# A nanobody against a Paenibacillus larvae sigma factor domain protein

The target was the RNA polymerase sigma factor 70 region 4 type 2 domain-containing protein of Paenibacillus larvae.

Target sequence: MEEQIRNDILHQAINQLKPKYRQIIIEFYFQEKPYKEIAQRLGLSQQALAQTLFRARKKLLHYFSKKWGRQTP

Starting nanobody, numbered sequentially rather than by an antibody scheme: EVQLQASGGGLVQAGGSLRLSCAASGSLSGYNSLAWYRQSPGKERELVAKSYGSIIVYADSVKGRFTISNDAAKNTVDLQMNSLKPEDTAVYYCNAGDITYVIIVGGGDSVWGQGTQVTVSS

Co-folded model of the target and the binder:
């Protein structure tokens, strides 16, 4: 029960991300692409990609946290 | 405890098709991603396809040729492989994981099935 709610909320939070952030989250966490491959596709240094991924993950957690707070006491 | 068993491998001519199946013995409760990986001789294991709810992803090398499907009621995940190439020759493994936990906490457990050999002859 709680686990299914958590999974639904994560899916919703991913969908709230801007397309750039969502794509990076999908490529890194779901497709498991290495930083080098993603950075090359985006024309970024690996360091710049790492910062972008960090910001994307933080935004995702922000959306997740807001939705989770509404579903749990 | 859950155990996974991959099946459906074999020898097939280039251009042919195979369908792999991964059966779970036990509950997949606690896992929200189902995936197929493959490992060719001399290479590291690589992701082929992953399913998380309505999010489905494929490796670039198999897009348009392979289709992952899952049925939570049957505890199975299948991989339909069309237009097979010699480069698809590998041992294929199925996997169950918790991608929510990976993203939120930075780690997590997963379960691997025994592999099934796919050999594509030219």
């Amino acid at each position: 029960m709680e686990e299914q709610i958590r999974n639904d909320i994560l899916h919703q939070a991913i969908n709230q991300l801007k397309p750039k952030y969502r794509q990076i989250i999908i490529e890194f966490y779901f497709q498991e692409k290495p930083y080098k491959e993603i950075a090359q596709r985006l024309g970024l240094s690996q360091q710049a990609l790492a910062q972008t991924l960090f910001r994307a993950r933080k935004k995702l957690l922000h959306y997740f946290s807001k939705k989770w707070g509404r579903q749990t006491p | 405890e859950v155990q996974l068993q991959a099946s459906g491998g074999g020898l097939v001519q280039a251009g042919g098709s195979l369908r792999l199946s991964c059966a779970a013995s036990g509950s997949l409760s606690g896992y929200n991603s189902l995936a197929w990986y493959r490992q060719s001789p001399g290479k590291e294991r690589e992701l082929v396809a992953k399913s998380y709810g309505s999010i489905i992803v494929y490796a670039d090398s198999v897009k348009g040729r392979f289709t992952i499907s899952n049925d939570a009621a049957k505890n199975t995940v299948d991989l339909q492989m069309n237009s097979l190439k010699p480069e698809d020759t590998a041992v294929y493994y199925c996997n169950a994981g918790d991608i929510t936990y990976v993203i939120i906490v930075g780690g997590g457990d997963s379960v691997w099935g025994q592999g099934t050999q796919v050999t594509v002859s030219s």

Every structure and effect on binding described here was computed, not measured.

## CDR3 and CDR1 along the target's N-terminal helix

The first step swapped the binder's Thr100 to Trp, which, from what the model said, likely enhanced binding. In CDR3, threonine had rested against the target's Arg6 and Leu10 and hydrogen-bonded to its Asn7. Tryptophan gave up that bond but also reached target Phe64, taking over a contact from binder Ile104. The larger ring may have covered more nonpolar surface. This design became the template, the best so far and the base for further swaps.

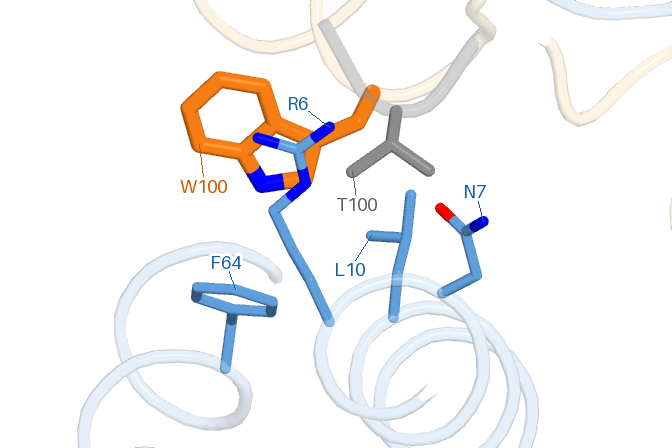
Thr100 to Trp, with the old side chain gray, the new one orange, and target Arg6, Asn7, Leu10 and Phe64 blue. In every panel, a dashed line is a polar contact in that particular model; only those that persist from model to model count as bonds in the text.

With Asn32 to Ser and Ile99 to Ala in place, the target was predicted to be engaged about as well as by the template. In CDR1, serine preserved the hydrogen bond to target Asn7, and in CDR3, alanine still touched target Phe30. The smaller side chains seemed adequate, although hydrogen bonds to the target's Glu3, Phe30 and Gln31 were lost elsewhere. Neither swap was kept.

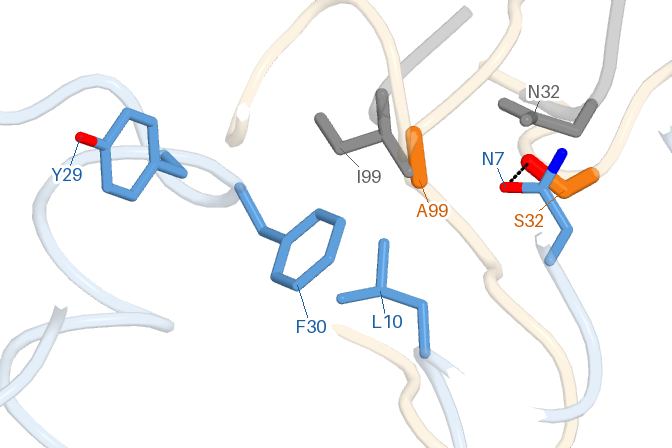
Ile99 to Ala and Asn32 to Ser, with target Asn7, Leu10, Tyr29 and Phe30.

The Asp98 to Trp variant behaved in the model as a severely compromised binder. This CDR3 aspartate had formed a salt bridge with target Arg6, and after the swap the nanobody could not be placed reliably. Lost charge pairing, added bulk or both could have been responsible. Asp98 stayed.

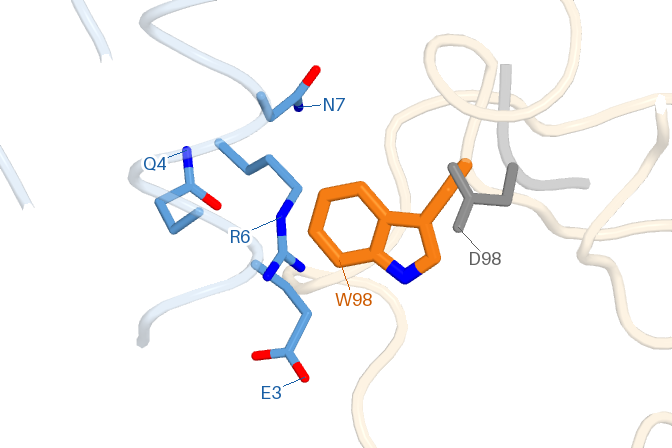
Asp98 to Trp, beside target Glu3, Gln4, Arg6 and Asn7.

After Ser29 to Arg, Trp100 to His and Ile104 to Leu, predicted binding was reduced. Position 29 only grazed target Glu3 with either side chain. His100 traded the contact with target Phe64 for hydrogen bonds to Asn7 and the Arg6 backbone, while Leu104 held on to target Arg57 and Leu61 and picked up Phe64. Elsewhere, binder Asn32 let go of target Asn7. No single swap could be blamed, and all were dropped.

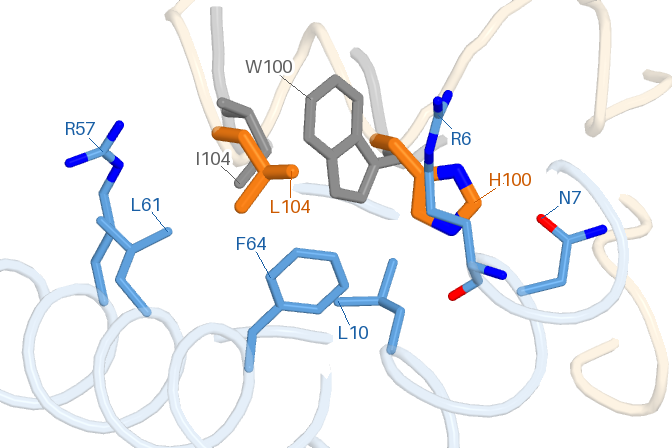
Trp100 to His and Ile104 to Leu, among target Arg6, Asn7, Leu10, Arg57, Leu61 and Phe64.

## CDR2 and CDR1 around target His11, Glu3 and Phe30

According to the model, Gly53 to Pro likely diminished binding. Both residues merely brushed target His11, but with proline the neighbouring Tyr52 stopped packing against target Asn7, and binder Lys50 lost its hydrogen bond to the target's Phe30 backbone. Proline restricts the backbone and may have distorted CDR2. New CDR3 contacts with target Tyr29 and Phe30 evidently did not compensate, and glycine was retained.

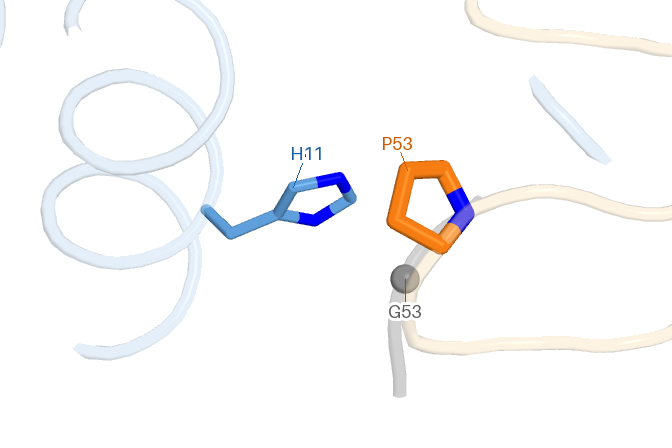
Gly53 to Pro, near target His11.

With Ser29 to Asn, the modelled nanobody engaged the target about as well as the template did. Either small polar side chain sat at the rim of the interface, scarcely reaching target Glu3, and no other contact changed. The template kept Ser29.

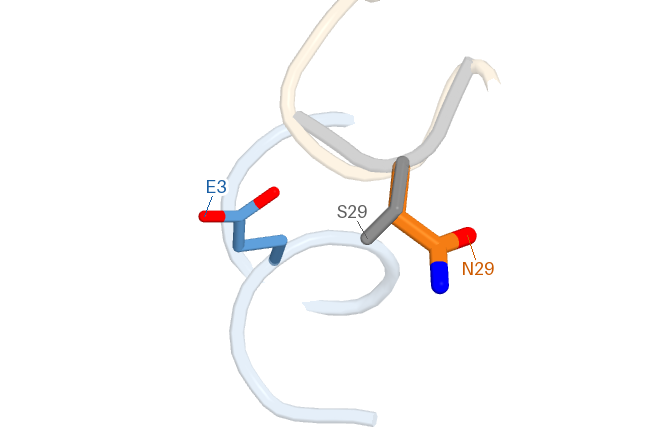
Ser29 to Asn, near target Glu3.

The variant combining Tyr52 to Phe with Tyr101 to His behaved as an improved binder in the prediction. Phe52 lost the hydrogen bond to the backbone of target Asn7, but its ring still lay against the target's Asn7, Leu10, His11 and Phe30. Burying a hydroxyl there may have cost more than its bond repaid. Position 101 went from no lasting contact to a faint one with target Arg6. The effects could not be separated, and both swaps entered the template.

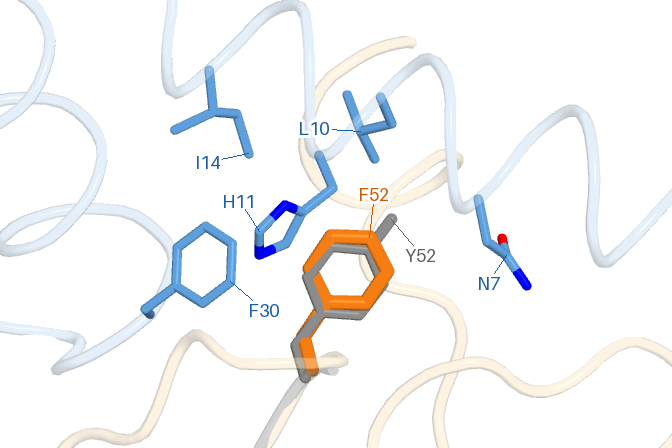
Tyr52 to Phe, among target Asn7, Leu10, His11, Ile14 and Phe30.

Computed binding after Val57 to Ala was improved. Valine had leaned on target Phe30 and Gln31, whereas alanine touched only Phe30. New hydrogen bonds ran from binder Lys50 to the target's Tyr29 backbone and from binder Asp60 to target Gln31, and binder Leu47 met target Glu32. Although contacts with target Glu3, Ile26 and Leu60 lapsed, the smaller residue may have let CDR2 and the framework settle closer. Ala57 was carried forward.

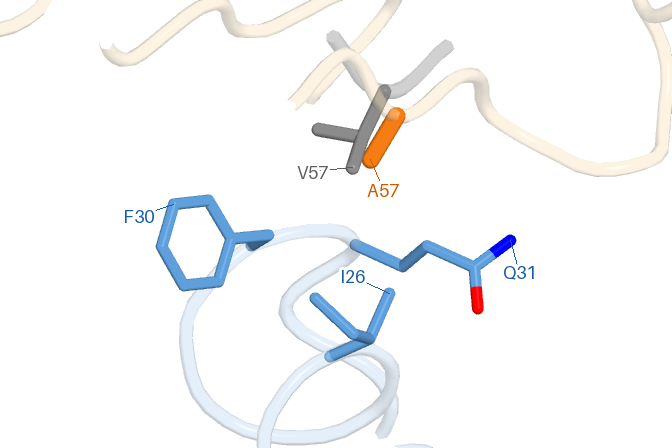
Val57 to Ala, with target Ile26, Phe30 and Gln31.

From what the model said, Phe52 to Pro, Ala57 to Asn and Trp100 to Leu together likely diminished binding greatly. No trustworthy complex emerged, so the new contacts were unknown. The step removed aromatic rings that both lay on target Leu10 and put a polar amide where alanine had met target Phe30. Any of these changes, or proline's rigidity, might have disrupted the fit, and none was kept.

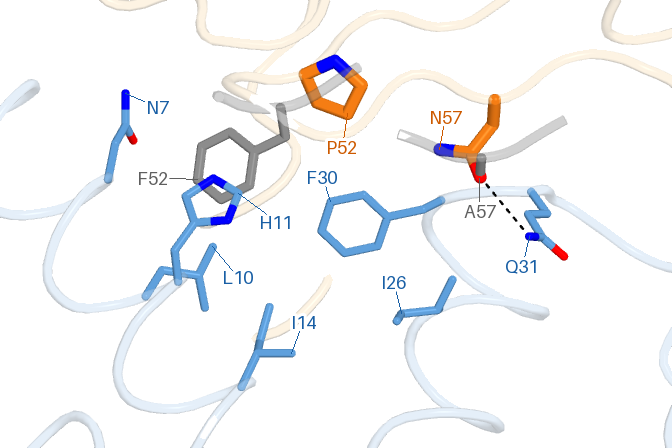
Phe52 to Pro and Ala57 to Asn, with target residues including Leu10, His11, Phe30 and Gln31.

## CDR3 at target Arg6, CDR2 at target Gln31 and Ile14

With Trp100 to His alone, the target was predicted to be engaged about as well as by the template. Histidine kept the contacts with target Arg6 and Phe64 but no longer reached Leu10, so a smaller ring appeared sufficient. This suggested that the earlier loss alongside Arg29 and Leu104 was not due to histidine alone, though the template had since changed. The swap was not adopted at this step.

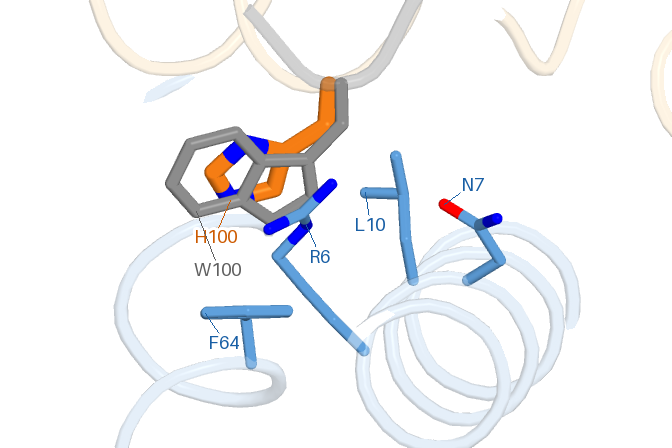
Trp100 to His, with target Arg6, Asn7, Leu10 and Phe64.

The Tyr58 to Arg variant was modelled as a compromised binder. Position 58 hydrogen-bonded to target Gln31 through its backbone, and that bond survived. However, binder Leu47 lost touch with target Glu32, and binder Asp60 lost its bond to target Gln31. The tyrosine may have helped to hold the adjoining framework in place, and it stayed in the template.

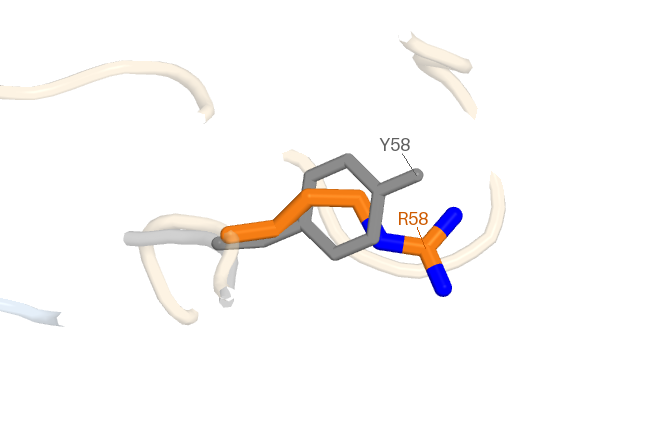
Tyr58 to Arg, with no target residue close enough to be drawn.

After Trp100 to His and Ser110 to Asp, expected binding was essentially unchanged. Histidine again lay against target Arg6 and Phe64 without reaching Leu10. Position 110, late in CDR3, made no persistent contact as either residue, which probably explained why the added charge mattered little. The template was left as it was.

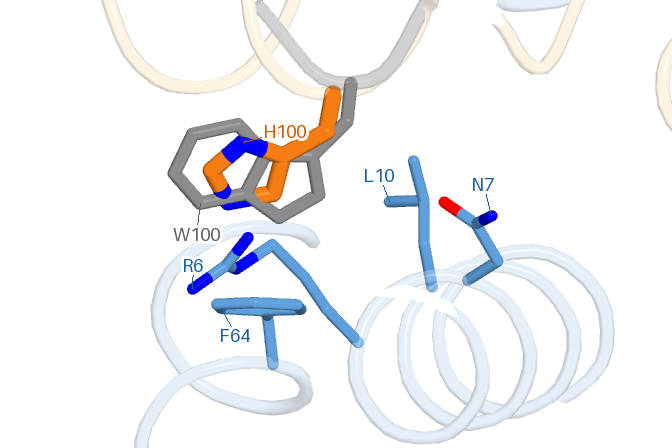
Trp100 to His, beside target Arg6, Asn7, Leu10 and Phe64.

The model indicated that Leu34 to Met, Ile55 to Leu and Trp100 to His together likely enhanced binding. Position 34 had no stable contact with the target before or after. Leu55 stayed on target Ile14 and Phe30 but left His11, and His100 again gave up target Leu10. These contacts did not explain the gain. Since histidine alone had been neutral, the benefit presumably came from Met34, Leu55 or the combination. All three joined the template.

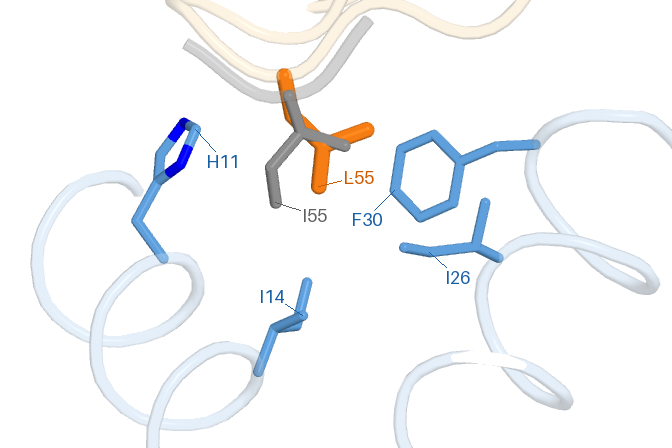
Ile55 to Leu, among target His11, Ile14, Ile26 and Phe30.

## CDR3 and the CDR2 turn, from target Phe30 to Arg57

With Ile99 to Val in place, computed engagement of the target roughly matched the template's. Valine is one carbon smaller but still rested on target Phe30, as alanine had earlier, suggesting that this contact did not demand a particular size. Ile99 was retained.

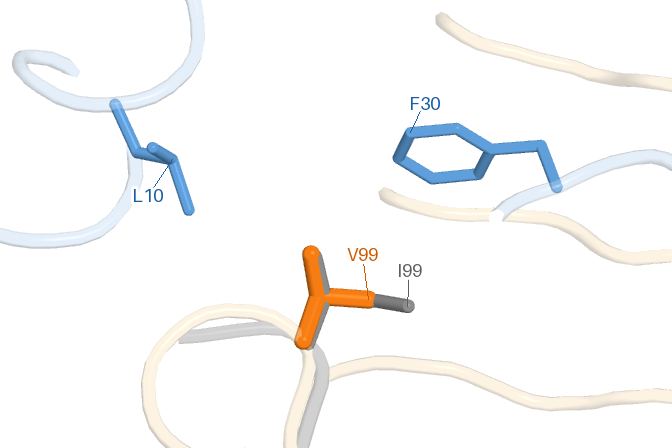
Ile99 to Val, with target Leu10 and Phe30.

The variant with Ile99 to Val and Val102 to Arg behaved as a weaker binder in the prediction. Val99 touched target Leu10 as well as Phe30, and Arg102 lay against target Tyr29 as valine had. Because Val99 alone was neutral, arginine was the likelier cause, although no lost contact accounted for it. Its charge may have been unwelcome in a stretch of CDR3 that bound target Arg57. Both swaps were discarded.

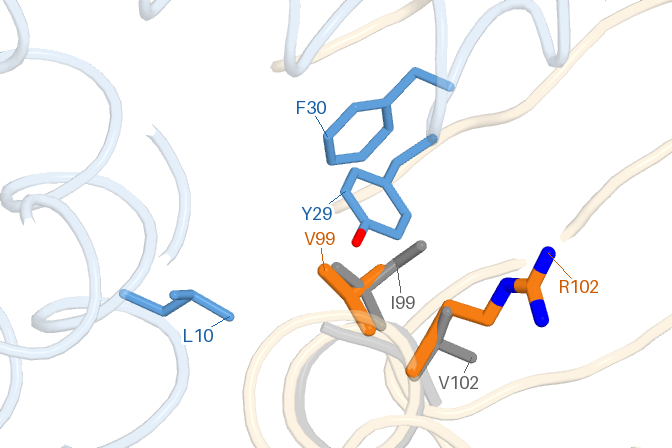
Ile99 to Val and Val102 to Arg, with target Leu10, Tyr29 and Phe30.

Predicted binding after Ser54 to Thr and Ile99 to Val was about the same. Threonine, like serine, only skimmed target His11, so its extra methyl group apparently added little. Val99 again reached target Leu10 in addition to Phe30, without evident benefit. Neither was carried forward.

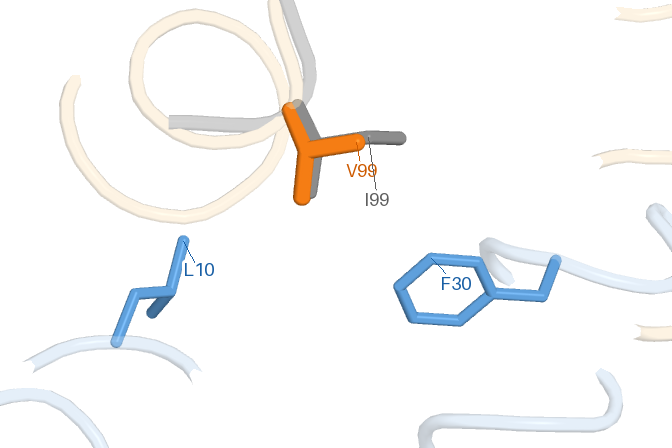
Ile99 to Val, beside target Leu10 and Phe30.

By the model's account, Gly53 to Gln, Leu55 to Glu and His100 to Asp likely weakened binding severely, leaving no dependable bound arrangement. Glutamate put a charge where leucine had covered the target's nonpolar Ile14 and Phe30, and aspartate replaced the ring that had met its Arg6 and Phe64. Glutamine may also have strained the turn near target His11. Each was a plausible cause, none was isolated, and the template stood.

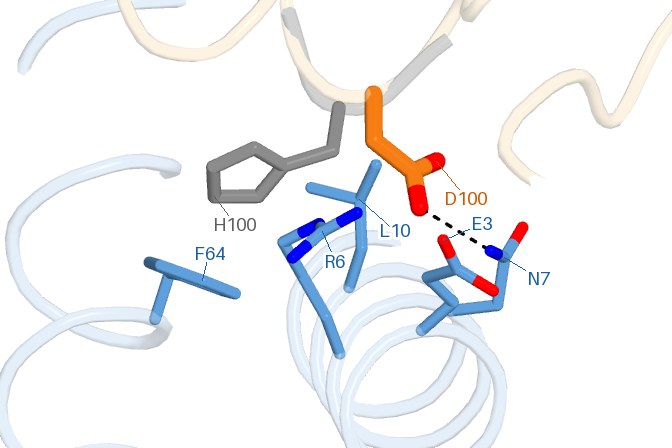
His100 to Asp, among target Glu3, Arg6, Asn7, Leu10 and Phe64.

With Val105 to Thr, the nanobody was expected to engage the target about as well as the template. Both similarly shaped residues made only glancing contact with target Arg57, so a hydroxyl seemed tolerable at this edge. Elsewhere, a contact with target Leu60 appeared, while others with its Ile14 and Leu10 were lost. Val105 stayed.

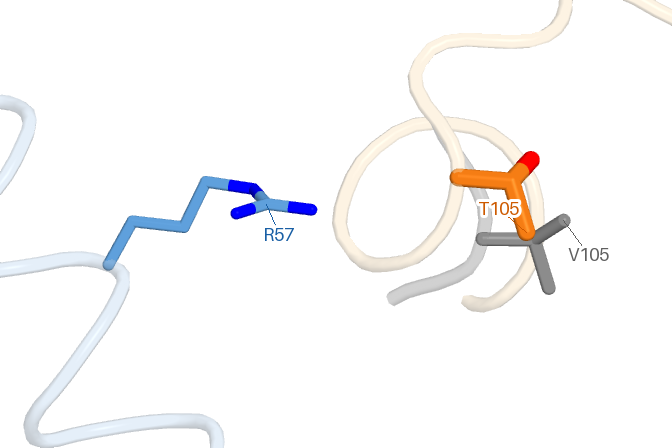
Val105 to Thr, near target Arg57.

## The whole interface

The best design carried Leu34 to Met, Tyr52 to Phe, Ile55 to Leu, Val57 to Ala, Thr100 to His and Tyr101 to His. It was predicted to bind far better than the starting nanobody, with moderate confidence in the modelled interface.

Final sequence: EVQLQASGGGLVQAGGSLRLSCAASGSLSGYNSMAWYRQSPGKERELVAKSFGSLIAYADSVKGRFTISNDAAKNTVDLQMNSLKPEDTAVYYCNAGDIHHVIIVGGGDSVWGQGTQVTVSS

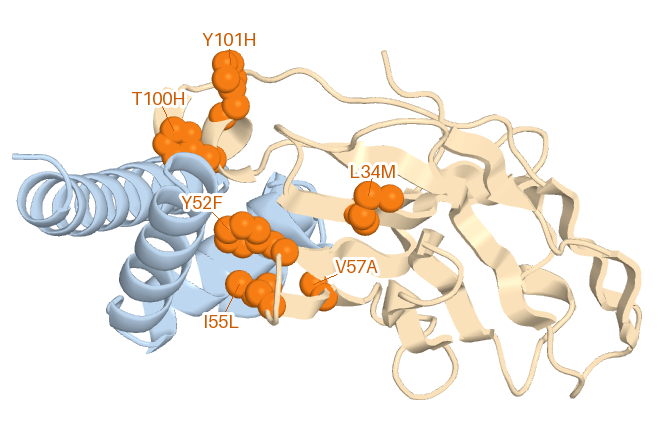
The final complex, with the target pale blue, the binder pale orange and the side chains that differ from the start as orange spheres.

The predictions favored a binder that covered the target's Leu10, Ile14 and Phe30 with nonpolar CDR2 side chains: an aromatic ring at 52, an aliphatic residue at 55 and a small one at 57. Of Phe52, Leu55 and Ala57, only the last was shown to help on its own. At binder position 100, they favored a ring spanning target Arg6 and Phe64, with tryptophan and histidine about equal.

In the rest of CDR3, hydrophobic residues at 102 to 104 covered the target's Tyr29, Phe30, Leu61 and Phe64, while the loop's backbone hydrogen-bonded to target Arg57. Binder Tyr37, Lys50 and Asp60 supplied polar partners for target Gln31, Glu32 and Lys33, though they were never varied. Modest swaps at binder positions 29, 32, 54, 99, 105 and 110 made little difference.

The predictions disfavored proline at binder position 53 and arginine at 58, and probably arginine at 102. The largest predicted losses came from replacing Asp98 with tryptophan and from combined swaps that removed interface rings while bringing polar or charged side chains to the nonpolar patch around target Phe30.